Designing a Minibinder Against a Salinisphaera LEA Type 2 Protein

A phenylalanine on a loop marked one end of the binding site on this target, a LEA type 2 family protein from an unclassified Salinisphaera. No experiment was performed; all structures and effects on binding were computed.

Target sequence, possibly a single domain: MKRSSRWARGLAWMSLVALVSGCAALRTYQAEAPGVRVANIALAKFSFTEQVLDVTLDVSNPNGYALAIDGIDYELLVQGEALADGATSEGFTLPANGSSQVQISVAGDLLDGMSRYREWQKQGGGAVDYVLAGALRVAGVPVSLPFSYADSVSLSPP

Starting binder, 65 residues: SKYRVDIYIIENALVLEFRFGDEVIERLHIHPNYVEFKGKTYDIRDKKSRKKADKAIQEFIKENQ

That phenylalanine, target F48, was surrounded by binder V35, I44, R50, A53 and D54. The binder's first strand ran from target N40 and I41 toward S154 and P157. Each step altered the best binder so far, the incumbent, and was compared with it.

Step 1. I30D and A53S were made together. On the binder's third strand, I30 had touched target F46 and L111 and formed a backbone hydrogen bond to R118; helical A53 had touched target F48. Computed binding went down, and the pair was discarded. No reliable pose emerged, perhaps because both changes put polar groups against hydrophobic side chains.

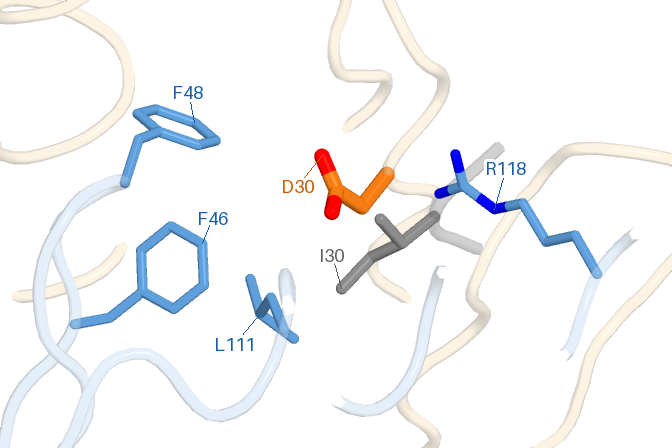
I30D near target F46, F48, L111 and R118, with the old side chain gray, the new one orange and target residues blue. Each close-up shows one of several predicted models, with close polar atoms joined by dashes; a bond that most other predictions lack is treated as absent in the text.

Step 2. N12Q lengthened a loop residue that had only grazed target R118 and K122. Predicted affinity held steady, so the incumbent stayed. Q12 made a backbone hydrogen bond to target R118, while binder I9 lost target V128, possibly an even trade.

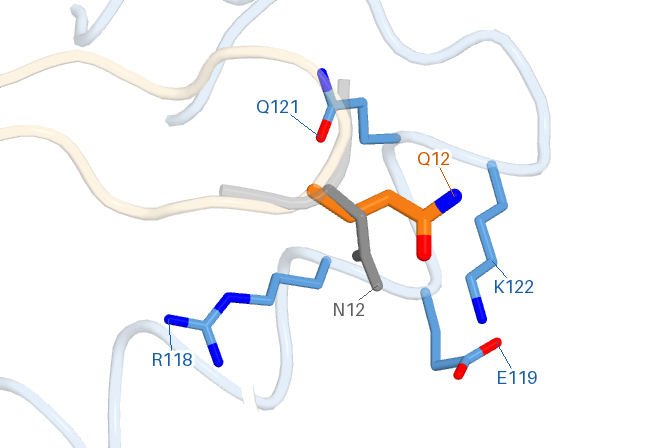
N12Q beside target R118, E119, Q121 and K122.

Step 3. N12E changed the same loosely engaged residue, and L14N replaced a second-strand leucine that had rested on target M114. The pair was predicted to improve binding and became the incumbent. E12 formed a salt bridge with target K122, a plausible gain, and N14 touched both L111 and M114. Binder I9 also moved its backbone pairing from target S154 to L155, which binder Y8 now contacted.

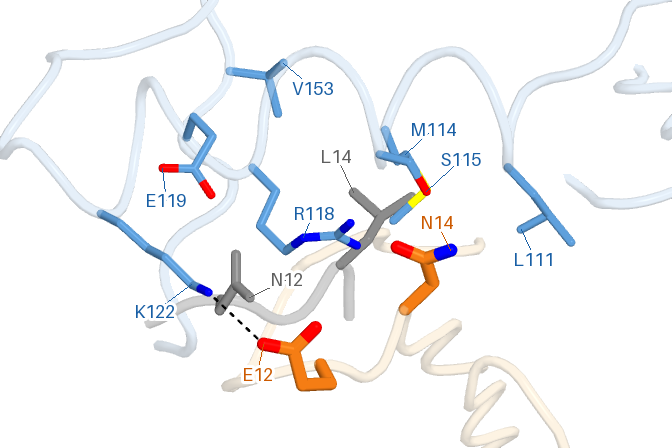
L14N and N12E with target L111, M114, S115, R118, E119, K122 and V153.

Step 4. V5F and I9L altered the first strand. V5 had lain against target I41 and A42, and I9 against M114, R118 and L155; their backbones had bonded to target I41, Q121 and L155. Predicted affinity fell sharply, and neither change was kept. The complex could not be modelled with confidence. A bulky ring might have disrupted strand pairing, though the changes were not separated.

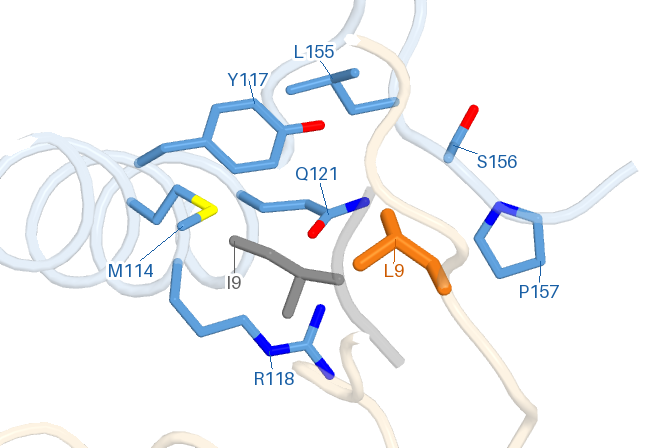
I9L among target M114, Y117, R118, Q121, L155, S156 and P157.

Step 5. N14L restored leucine where asparagine had touched target L111 and M114. The reversion was expected to reduce affinity, so N14 stayed. Leucine reached only M114, and binder I7 lost its contact with that residue. Apparently the more hydrophobic side chain fitted this target helix less well.

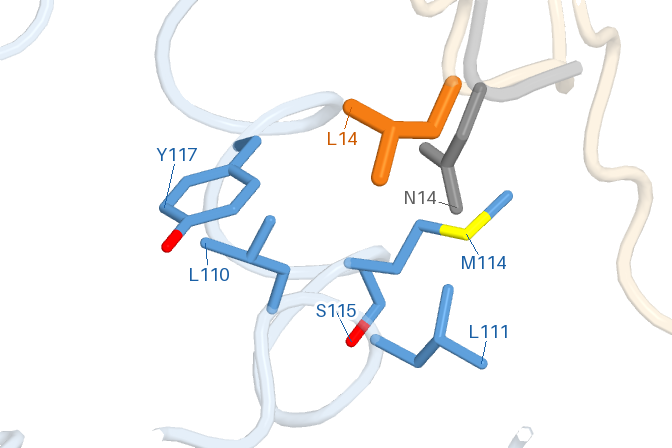
N14L beside target L110, L111, M114, S115 and Y117.

Step 6. D54E added one methylene to a helix residue that had touched target F48. Computed binding went up, and the change was carried forward. E54 contacted target S47 as well as F48 and hydrogen-bonded to the F48 backbone. The extra length probably brought the carboxylate within reach of the loop.

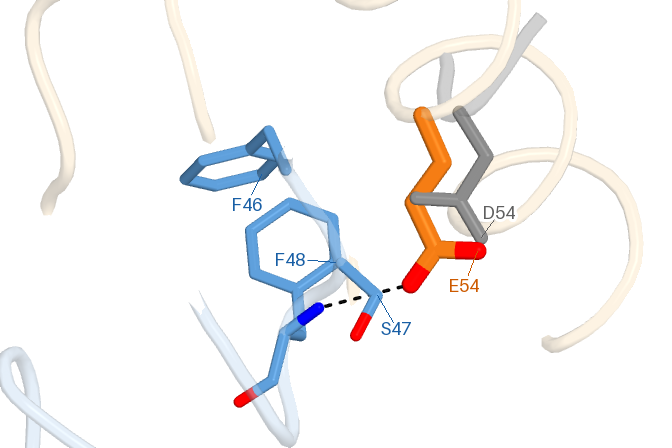
D54E beside target F46, S47 and F48.

Step 7. S1L and Q65W changed the binder's ends, which had brushed target N40, A42 and Q103, and target A44, respectively. The variant was inferior by the score and was dropped. L1 found no stable partner, W65 merely skimmed target A42 to A44, and binder Y3 lost its contacts with A42 and L43. The added hydrophobic surface seemed to have nowhere to bury itself.

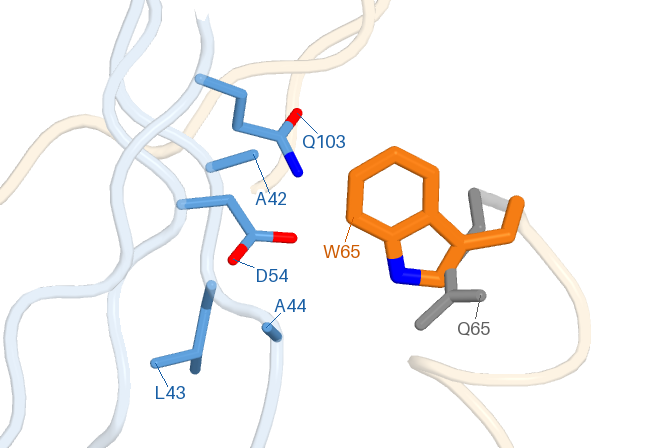
Q65W near target A42, L43, A44, D54 and Q103.

Step 8. V5N replaced the valine paired with target I41, and R50H replaced a helix residue lying against target F48. They were predicted to impair binding severely and were rejected. The binder shifted: H50 still touched F48, but N5 left the target and binder Y3 lost its hold on N40, A42 and L43. This pattern suggested that the strand needed valine, which is nonpolar and favors sheets.

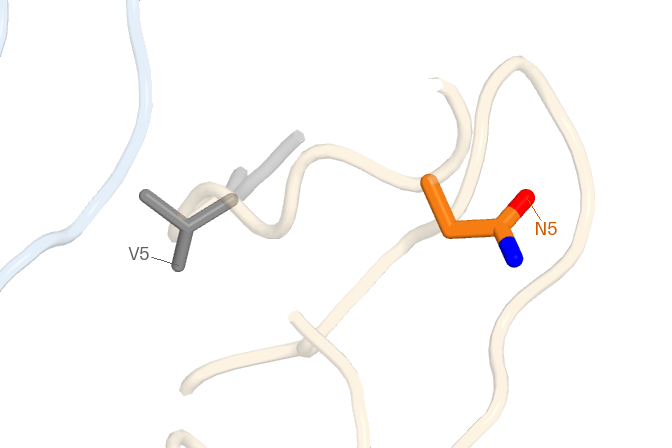
V5N, with the old binder laid onto the new pose and no target residue near enough to draw.

Step 9. E54L and I61W both fell in the binder's helix. E54 had bonded to the target F48 backbone, and I61 had covered target L43, A44 and K45. Computed binding dropped steeply, leaving the incumbent in place. No dependable pose was found. Leucine could not supply the hydrogen bond and tryptophan may have been too large; either could have been responsible.

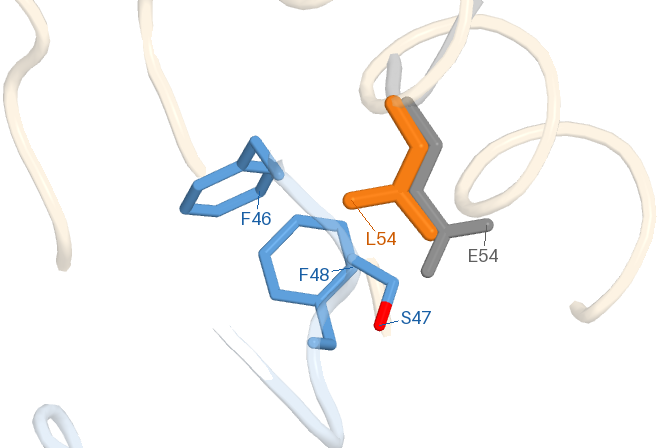
E54L, laid onto the earlier design's pose, with target F46, S47 and F48.

Step 10. S1D changed the lightly engaged first residue, and I10R replaced a strand residue resting on target P157. Predicted affinity was essentially unchanged, and the pair was not adopted. D1 made no lasting contact, and R10 only grazed the target. Binder I9 exchanged target L155 for V128 and V153, which may have offset the losses.

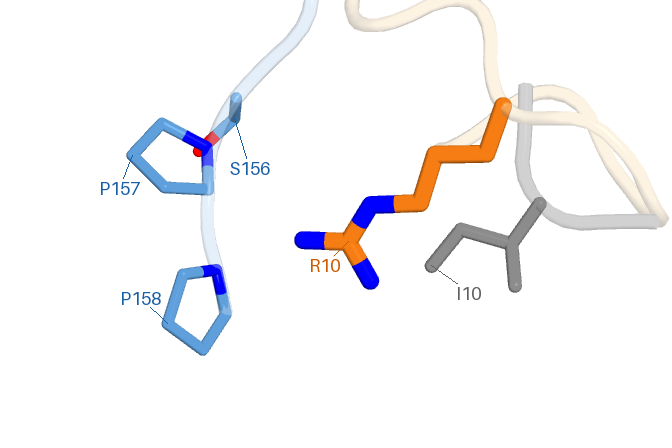
I10R beside target S156, P157 and P158.

Step 11. I57K replaced a helix isoleucine that had pressed against target F46. This single change was expected to reduce affinity greatly and was discarded. The model gave no trustworthy pose, most likely because a charge had entered a hydrophobic contact.

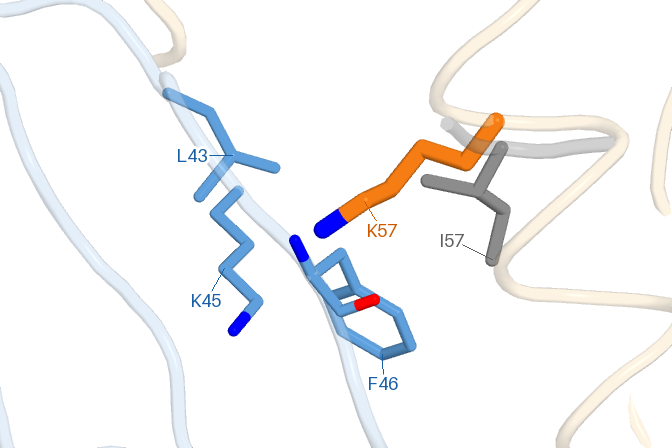
I57K, laid onto the earlier design's pose, with target L43, K45 and F46.

Step 12. A53V and E54D changed neighbors that had both touched target F48, with E54 also bonding to its backbone. The variant was far inferior by the score and was set aside. Its pose was unresolved. Because the step 3 design had docked with D54 and was otherwise identical except at position 53, the branched valine probably crowded the site.

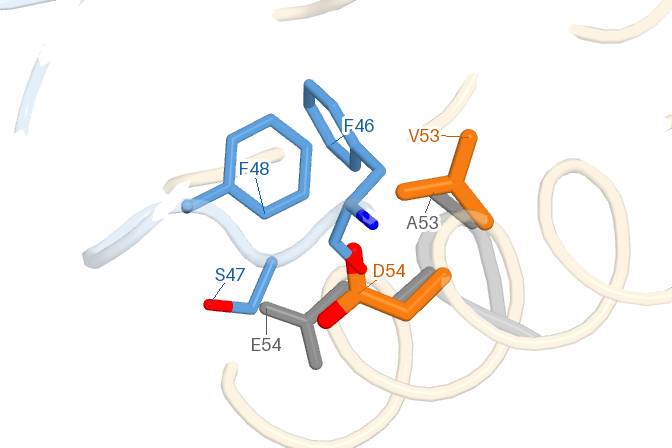
E54D and A53V, laid onto the earlier design's pose, with target F46, S47 and F48.

Step 13. Y8I removed a ring lying along target L155 to P158, and E54N shortened the side chain bonded to target F48. Predicted affinity fell a long way, and the incumbent stood. I8 lost touch with the target, and binder I9 and I10 lost their links to L155 and P157. N54 touched F48 without the hydrogen bond, so both ends of the interface had probably suffered.

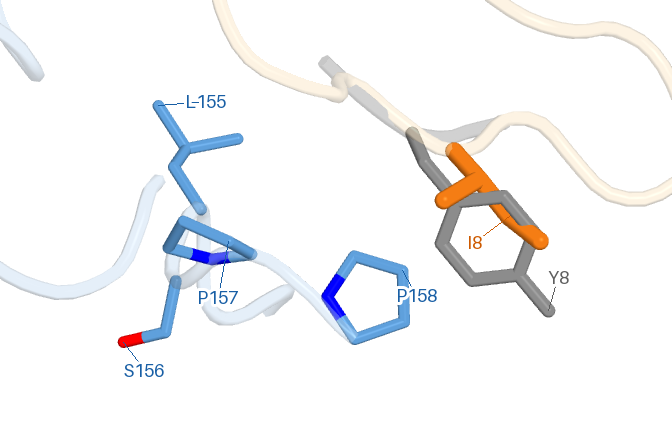
Y8I beside target L155, S156, P157 and P158.

Step 14. Y3R replaced a first-strand tyrosine that had touched target A42 and bonded to N40 and L43. E11G removed a loop side chain barely reaching target R118 and K122. Together they were expected to enhance affinity, and both were kept. R3 retained only the backbone bond to N40, while binder K2 gained target N40 and binder V5 gained L43. These contacts did not clearly explain the gain.

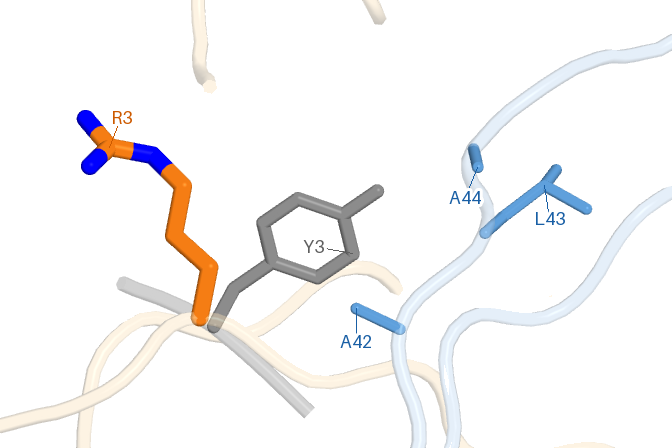
Y3R beside target A42, L43 and A44.

Step 15. I7Y enlarged a first-strand residue touching target M114, and I44L reshaped a loop residue touching target F48. Computed binding rose, giving a new incumbent. Y7 spanned target L111, M114 and L155, L44 stayed on F48, and binder L16 gained target F46. The ring may have filled the space between the target's helix and tail, although neither change was tested alone.

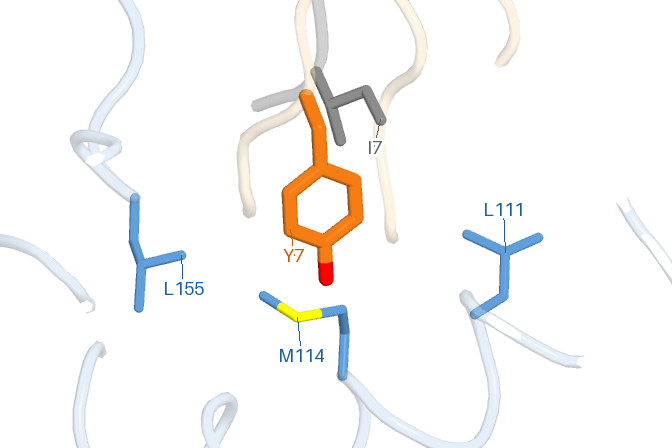
I7Y among target L111, M114 and L155.

Step 16. I9L was paired with V24I. I9 had touched target R118, Q121 and L155, whereas third-strand V24 had no regular target partner. Computed binding hardly moved, and the incumbent was retained. L9 lost Q121 but kept R118 and the backbone pairing with L155; I24 remained outside the interface. This tolerance pointed to V5F as the likelier problem in step 4, albeit in a different background.

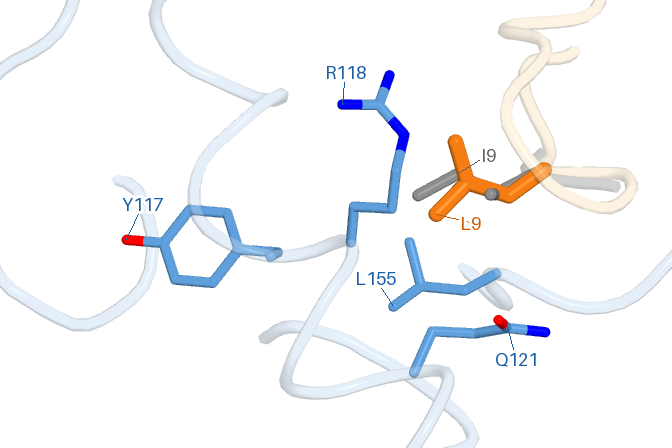
I9L with target Y117, R118, Q121 and L155.

Step 17. K2S shortened a loop residue resting on target N40. The variant was level by the score, and K2 stayed. Serine barely reached N40, suggesting that this contact contributed little.

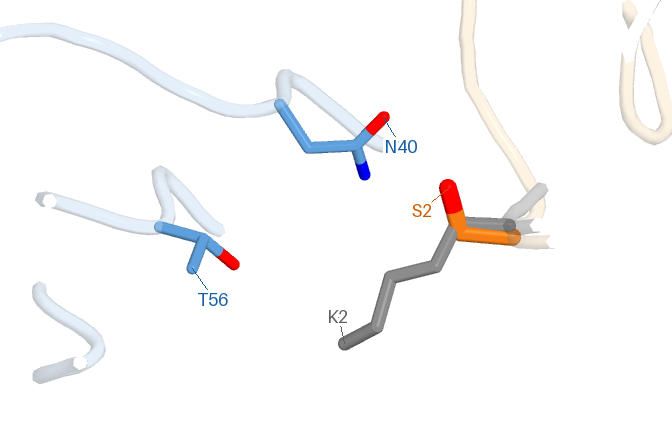
K2S near target N40 and T56.

The best design was that of step 15, carrying Y3R, I7Y, E11G, N12E, L14N, I44L and D54E. Its interface was modelled with confidence, and its predicted binding far exceeded that of the starting design.

Final sequence: SKRRVDYYIIGEANVLEFRFGDEVIERLHIHPNYVEFKGKTYDLRDKKSRKKAEKAIQEFIKENQ

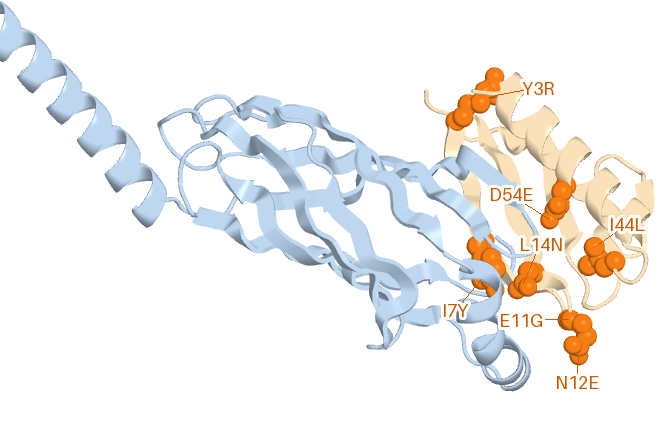
The final complex, with the target pale blue, the binder pale orange and side chains differing from the start as orange spheres.

For this target, the predictions favored close nonpolar packing around F46 and F48. Binder I57, I30, L16 and L28 covered the first ring, while V35, L44, R50 and a small A53 surrounded the second. Position 54 did best as glutamate, long enough to bond to the target backbone.

The predictions also favored a first strand anchored at both ends, with V5 paired to target I41 and isoleucine or leucine at position 9 paired to target L155. Tyrosines at binder positions 7 and 8 covered the target's helix and proline-rich tail, with N14 nearby and an acidic residue at 12 facing target K122.

The clearest things to avoid were a charge at binder position 57, extra bulk at 53 and leucine at 14. Evidence from paired changes also argued against aspartate at 30, aromatic or polar residues at 5, loss of the ring at 8, tryptophan at 61 and large hydrophobic residues at the termini.